A binder for this site on large ribosomal subunit protein bL17 faces a mixed chemical problem. Its helices expose leucine, methionine and phenylalanine right beside lysine, arginine, histidine and a polar loop. Burying the greasy groups is generally favorable, but any polar group stripped of water along the way needs a new partner.

Target sequence: MPGTRKLGRDTAHRTAMLRGMVTFLLENGKIETTVTRAKEVRSLTEKLITLAQENNLHNQRMALSFITKEDVTHKLFSEIAPKYADRKGGYTRITKIGPRRGDAAEMAIIELI

Starting antibody Fv: VH: DVQLQESGPSLVKPSQTLSLTCSVTGDSIDNKVSSWIRKFPGNRLEYMGFVFIPGMYDYNPSLKSRISITRDTSKNQYYLDLNSVTTEDTATYYCANDQLSYWGQGTLVTVSA VL: DIVLTQSPATLSVTPGNSVSLSCRASQSVINQLHWYQQKSHESPRLLIKYASTLMSGIPSRFSGSGSGTDFTLSINSVETEDFGMYFCQQDSSDPITFGGGTKLEIK

Computed backbone of the complex, before any changes:
């Protein structure tokens, strides 16, 4: 496949998880996860929102290569990105909500502003 | 002001790998689509491909598995590797950023025995 | 691949006159047709996006029109600085493709 590098197993699983979490955040407006994952999801989500500021078919096809649901991709371009037309980044907020029971992982909510 | 500068060899022998670097100043490549385009003798332009966030890249089918476009956001640089070149790959190579909004000055690469 | 056919290949004009450059697509690109200028030894310069949106810093004597398959770049009262190559580009369908160019030269 053009441009594809073989990823390590942990990297491939992590990439798939991040794609799913970014798609969920765009679909539902917020997601609860660990602080570490929230920061990664923020980085990817904000780059996709910035890409979607220019609504053309090429950008839609690019976003479809990452976002796992077609209706969420359309929502990104038609509803989500237009809300931030006057911004350059800062489309999300992370709120720390303390450690999780069990493994005590530091938890957060990441949400679209 | 955004500026792009291509760098690399001007002469490459057939069957070798052509490797070019695009250095970007005045803006971050982190949230921008990074592309390579080439212009053949006779002024024909060919879009080669792009790279963006992890997992988001694509290449012109005409180049198939010969091409790789990668980036290093910490250096604000991105790269073209074109394997197994022939004399037909002789062209002026341009890097462009932000949906082909900003182009470098181009670098002529000659493939000759 | 979408083929963009530009005509004429060369257009000779006396400064002060107006010209129109044609770009025709092999299938509809809706309005996803963009125009570039490239002078000798310079980088391409984006003039017009989405058929008709003039980019910031581009003189108002440039304008674009068209949709679907037929597009026109117009230069009202050509100036000596306008001579060079003009390309159209589409991003409606992958891969991105460019037209063959029109050379605008002094008559």
């Amino acid at each position: 496949m053009p441009g594809t590098r073989k990823l390590g197993r942990d990297t491939a699983h992590r990439t798939a998880m991040l794609r799913g979490m970014v798609t969920f955040l765009l679909e539902n407006g917020k997601i609860e996860t660990t602080v570490t994952r929230a920061k990664e999801v923020r980085s990817l989500t904000e780059k996709l929102i910035t890409l979607a500021q220019e609504n053309n078919l090429h950008n839609q096809r690019m976003a479809l290569s990452f976002i796992t649901k077609e209706d969420v991709t359309h929502k990104l371009f038609s509803e989500i990105a237009p809300k931030y037309a006057d911004r350059k980044g800062g489309y999300t907020r992370i709120t720390k909500i303390g450690p999780r029971r069990g493994d005590a992982a530091e938890m957060a909510i990441i949400e679209l502003i | 002001d955004v500026q792009l500068q291509e760098s690399g060899p001007s002469l490459v022998k057939p069957s070798q790998t052509l490797s070019l670097t695009c250095s970007v100043t005045g803006d971050s490549i982190d949230n921008k689509v990074s592309s390579w385009i080439r212009k053949f003798p006779g002024n024909r332009l060919e879009y080669m491909g792009f790279v963006f966030i992890p997992g988001m890249y694509d290449y012109n089918p005409s180049l198939k598995s010969r091409i790789s476009i990668t980036r290093d956001t910490s250096k604000n640089q991105y790269y073209l590797d074109l394997n197994s070149v022939t004399t037909e790959d002789t062209a002026t190579y341009y890097c462009a950023n932000d949906q082909l909004s900003y182009w470098g000055q181009g670098t002529l690469v000659t493939v000759s025995a | 691949d979408i083929v963009l056919t530009q005509s004429p290949a060369t257009l000779s004009v006396t400064p002060g006159n107006s010209v129109s450059l044609s770009c025709r697509a092999s299938q509809s690109v809706i309005n996803q047709l963009h125009w570039y200028q490239q002078k000798s030894h310079e980088s391409p310069r984006l003039l017009i996006k989405y058929a008709s949106t003039l980019m910031s810093g581009i003189p108002s004597r440039f304008s674009g029109s068209g949709s679907g398959t037929d597009f026109t770049l117009s230069i009202n009262s050509v100036e000596t600085e306008d001579f060079g190559m003009y390309f159209c580009q589409q991003d409606s369908s992958d891969p991105i493709t460019f037209g063959g160019g029109t050379k605008l030269e002094i008559k």

Binder residues are marked HC (heavy chain) or LC (light chain) and numbered sequentially along each chain; unmarked residues belong to the target. All structures and outcomes here are computed from predicted interfaces rather than measured.

At the start, the second HC loop covers the target's hydrophobic patch of L44, L48, L51, M62 and F66, while the LC meets E54, N56, L57, H58 and R61. Salt bridges join HC D30 to K47, LC K49 to E54 and LC D94 to R61. Each trial is compared with the current lead, the best design up to that point.

In trial 1, HC F52→L/HC G55→E/LC S93→R makes predicted binding much weaker. In the current lead, HC F52 rests against K47 and L51, while HC G55 only grazes S65 and LC S93 grazes R61. The variant cannot be placed reliably on the target. Losing the aromatic ring or adding bulky charges could be responsible, but the three effects cannot be separated.

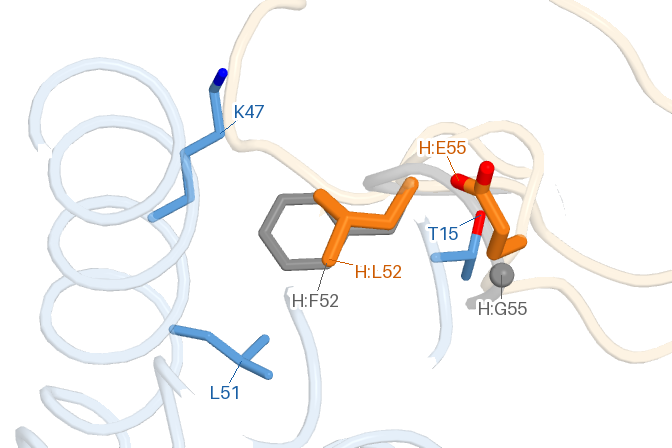
HC G55→E/HC F52→L is overlaid on the earlier pose near T15, K47 and L51, with old side chains gray, new ones orange and target residues blue. The close-ups each come from a single predicted structure, whose polar contacts are dashed; the text counts only contacts that most of the models share.

Under LC Y50→F, in trial 2, predicted affinity goes down. The tyrosine lies against E54 and N56 and hydrogen-bonds to both. Phenylalanine lacks only the hydroxyl, so although the new pose is uncertain, this polar loop probably needs a hydrogen-bonding partner.

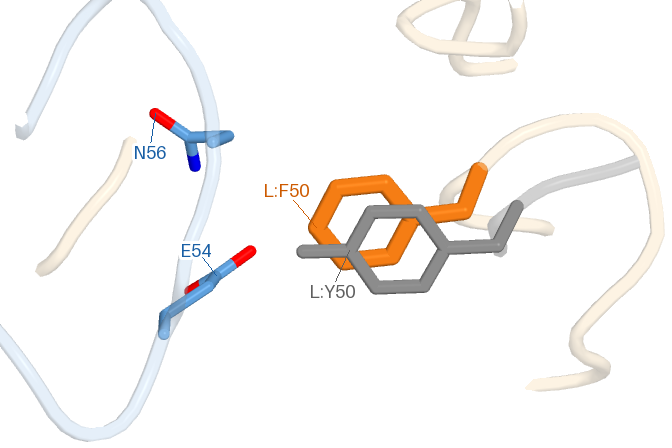
LC Y50→F is shown beside target E54 and N56.

Trial 3 modifies the binder through HC F50→L/HC G55→A/LC Y50→I, and its computed affinity falls sharply. Two rings disappear together: HC F50, which covers H58 and M62, and LC Y50, with its hydrogen bonds. No dependable pose emerges. Branched aliphatic groups may replace these flat surfaces poorly, though the glycine mutation may also contribute.

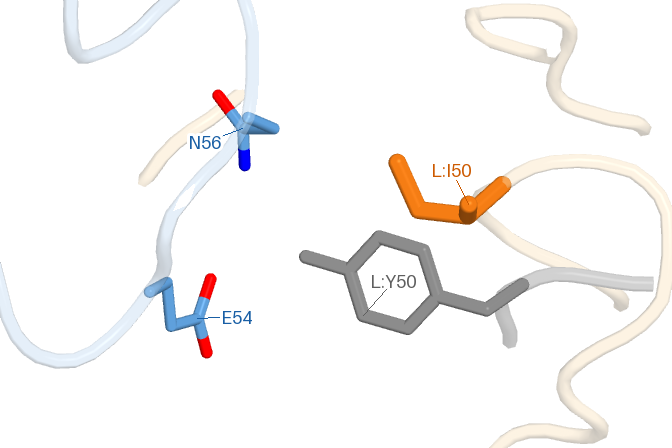
LC Y50→I appears with target E54 and N56.

When LC S92→I is modeled in trial 4, the complex is destabilized. The serine hydrogen-bonds to R61 through its own backbone, which isoleucine could do in principle. A bulky, β-branched side chain may crowd or distort the loop, but the variant's placement is too uncertain to tell.

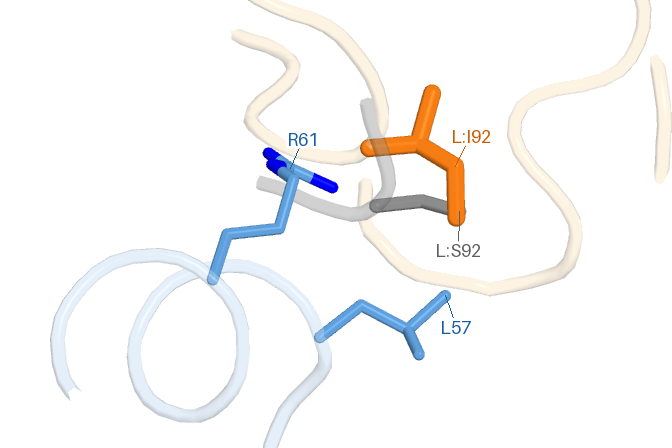
LC S92→I is drawn near target L57 and R61.

In trial 5, HC I53→L/LC Y50→R makes predicted binding weaker. HC I53 nestles among L44, K47 and L48, and leucine changes its shape. Arginine might seem a natural partner for E54, yet it replaces a ring that already engages that residue. With no reliable pose, neither mutation can be singled out.

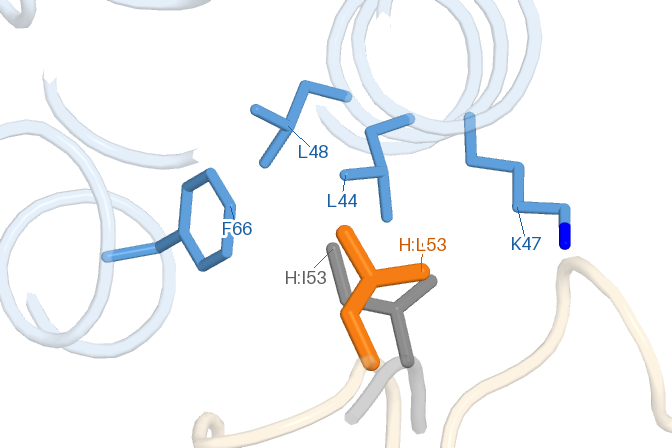
HC I53→L is shown among target L44, K47, L48 and F66.

Under LC S92→A, in trial 6, predicted affinity goes up, and the variant becomes the current lead. The backbone hydrogen bond to R61 persists, so the contacts do not explain the gain. Taken with the isoleucine result, it suggests that this position suits a small side chain and needs no hydroxyl.

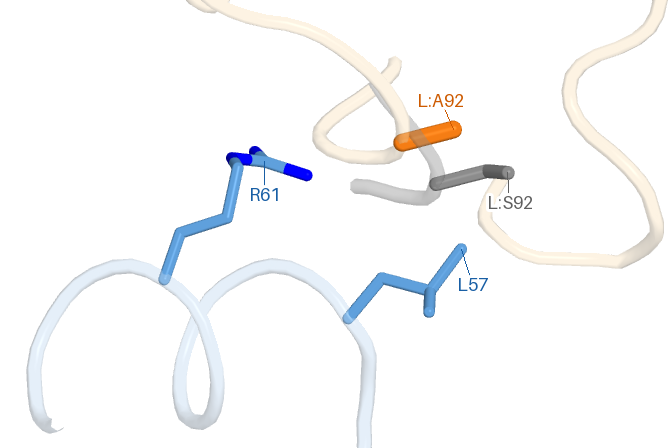
LC S92→A is drawn near target L57 and R61.

Trial 7 introduces HC F52→I/LC K49→D/LC S93→Y, and computed affinity falls steeply. The mutations remove the ring against K47 and L51, reverse the charge that pairs with E54, and add bulk near R61. Repulsion between aspartate and E54 is plausible, but there is no trustworthy pose, and any of the three could contribute.

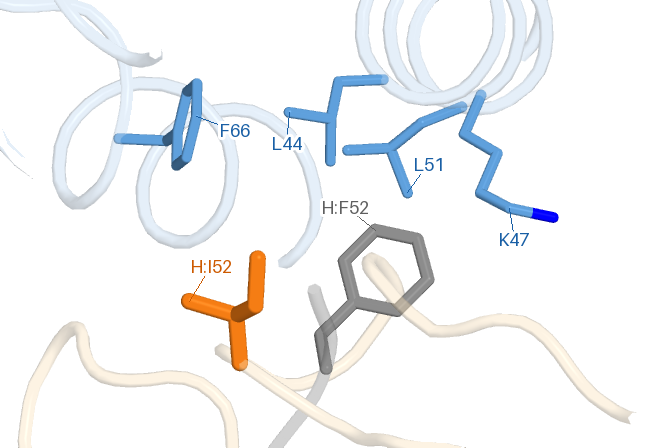
HC F52→I appears with target L44, K47, L51 and F66.

When HC Y59→Q/LC I96→T is modeled in trial 8, the complex is greatly destabilized, and its geometry is left unresolved. LC I96 leans on H58, and threonine offers less nonpolar surface. HC Y59 has no consistent target contact, so any cost there may be indirect, perhaps through loop support.

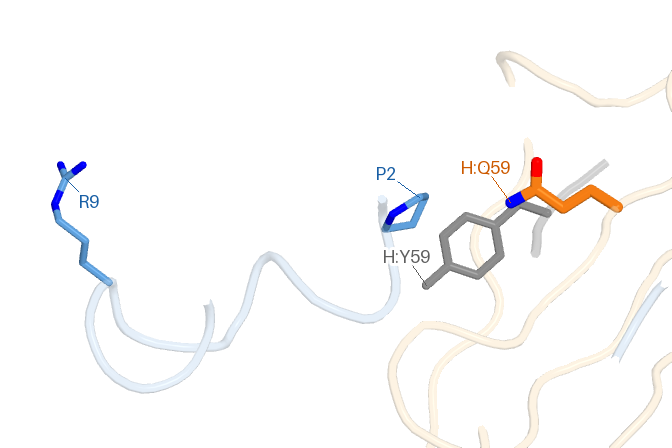
HC Y59→Q is shown with target P2 and R9.

In trial 9, LC Q32→E/LC D91→M makes predicted binding stronger, and both mutations are kept. LC E32 still touches N56 and L57, and it restores a hydrogen bond to the L57 backbone that glutamine makes in the starting design but not in the current lead. LC M91 retains the aspartate's contact with H58 and its backbone hydrogen bond to R61. Methionine is probably cheaper to bury than a carboxylate, but the gain belongs to the pair.

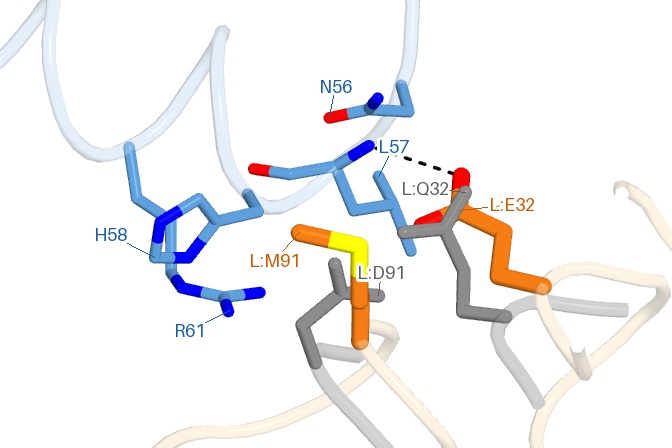
LC Q32→E/LC D91→M is shown with target N56, L57, H58 and R61.

Under LC I96→T alone, in trial 10, predicted affinity goes down. Isoleucine sits against H58, whereas threonine hardly reaches it, so lost packing is the likely cost. The drop is smaller than in trial 8, hinting that the HC Y59 mutation also hurts, although the two trials start from different leads.

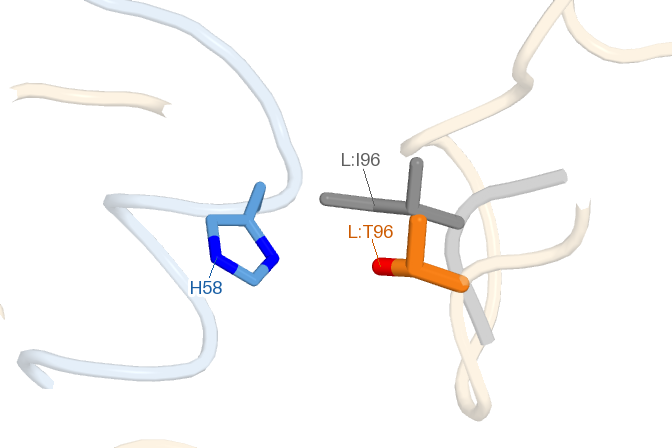
LC I96→T is drawn beside target H58.

Trial 11 modifies the binder through HC N31→D/HC F52→Y/HC I53→M, and its computed affinity rises, so all three join the current lead. HC Y52 keeps the ring against K47 and L51, reaches M62 and adds a hydrogen bond to the K47 backbone. HC M53 contacts L44, K47, L48 and F66, just as isoleucine does. At HC position 31, a glancing contact moves from K47 to T50. The tyrosine's new interactions are an attractive explanation, but no variant isolates them.

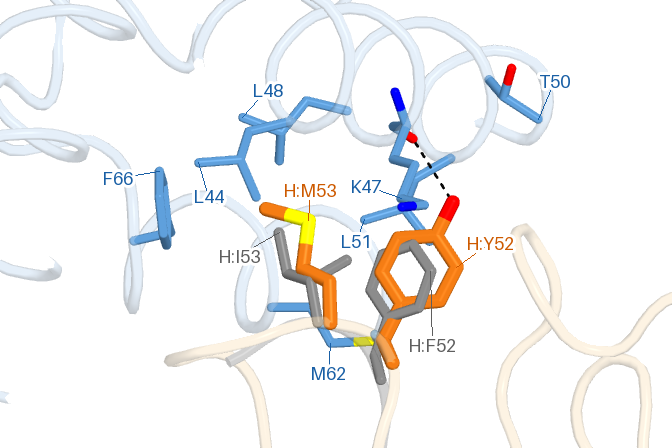
HC I53→M/HC F52→Y appears among target L44, K47, L48, T50, L51, M62 and F66.

When LC Y50→Q is modeled in trial 12, the complex is destabilized. Glutamine can form hydrogen bonds, yet here it merely brushes N56, and the tyrosine's bonds and packing with E54 and N56 are gone. Together with the phenylalanine result, this suggests that ring and hydroxyl work as a unit, one positioning the other.

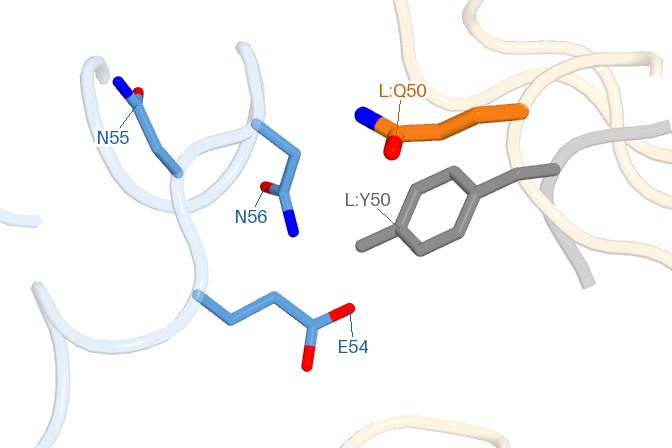
LC Y50→Q is shown with target E54, N55 and N56.

In trial 13, HC M56→I makes predicted binding stronger and is carried forward. Both side chains lie against M62 and F66, so the contacts alone give no reason. Isoleucine has fewer rotatable bonds and may lose less freedom on settling into the hydrophobic patch.

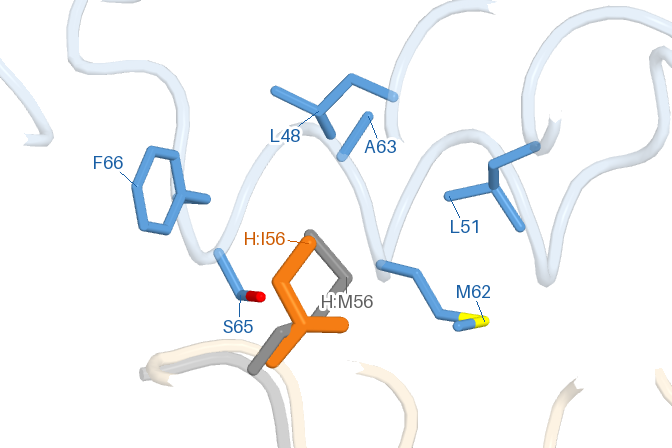
HC M56→I is drawn among target L48, L51, M62, A63, S65 and F66.

Under LC S93→D, in trial 14, predicted affinity goes down sharply. Serine only skims R61, and although an acid near arginine looks appealing, no reliable pose results. The contacts leave this unexplained. Arginine and tyrosine here also occur in much weaker predicted combinations, so the loop may depend on a small, neutral residue.

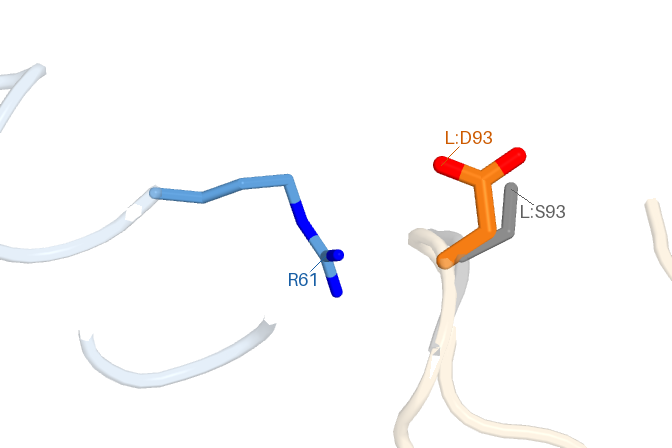
LC S93→D is overlaid on the earlier pose beside target R61.

Trial 15 introduces HC G55→Q, and computed affinity falls far. Glycine lies just within reach of R19, S65 and F66. Glutamine presses against F66, but the binder shifts and HC M53 loses its contact with L48. This position may lack room for a side chain or need glycine's backbone flexibility. Either would fit the losses in the combinations containing glutamate or alanine here.

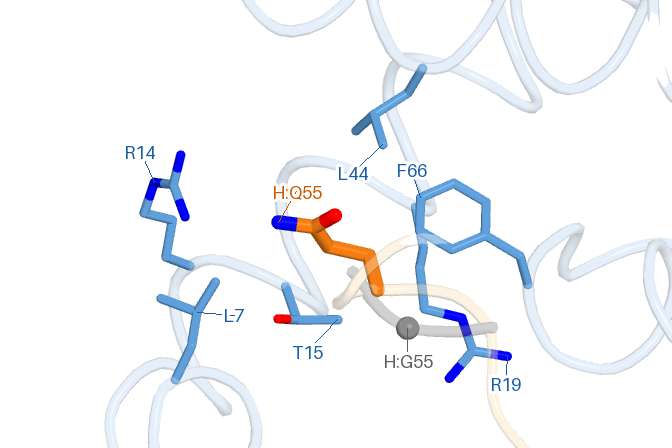
HC G55→Q appears with target L7, R14, T15, R19, L44 and F66.

The best design overall comes from trial 13 and carries HC N31→D/HC F52→Y/HC I53→M/HC M56→I with LC Q32→E/LC D91→M/LC S92→A. It is predicted to bind far better than the start, with a confidently modeled interface.

Final design: VH: DVQLQESGPSLVKPSQTLSLTCSVTGDSIDDKVSSWIRKFPGNRLEYMGFVYMPGIYDYNPSLKSRISITRDTSKNQYYLDLNSVTTEDTATYYCANDQLSYWGQGTLVTVSA VL: DIVLTQSPATLSVTPGNSVSLSCRASQSVINELHWYQQKSHESPRLLIKYASTLMSGIPSRFSGSGSGTDFTLSINSVETEDFGMYFCQQMASDPITFGGGTKLEIK

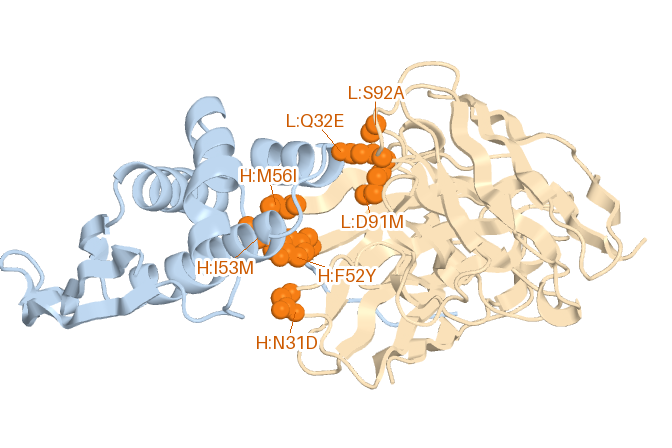
The final complex shows the target in pale blue and the binder in pale orange, with side chains that differ from the start as orange spheres.

Against this target, the predictions favor aromatic and aliphatic cover for the hydrophobic helices. HC F50 covers H58 and M62, HC M53 and HC I56 together span L44, L48, M62 and F66, and HC Y52 combines ring packing with a hydrogen bond to the K47 backbone. Around H58, they favor nonpolar LC M91 and LC I96. The polar edge is best served by tyrosine at LC position 50, with LC E32 bonding to the L57 backbone and the salt bridges from HC D30, LC K49 and LC D94 preserved.

The predictions also favor keeping HC G55, LC A92 and LC S93 small. They argue against stripping the ring or hydroxyl from LC Y50, shortening LC I96 to a polar residue, or adding a charge merely because an opposite one lies nearby. Aliphatic replacements for the rings at HC positions 50 and 52, and charge reversal at LC K49, also look unfavorable, though that evidence comes only from combined mutations.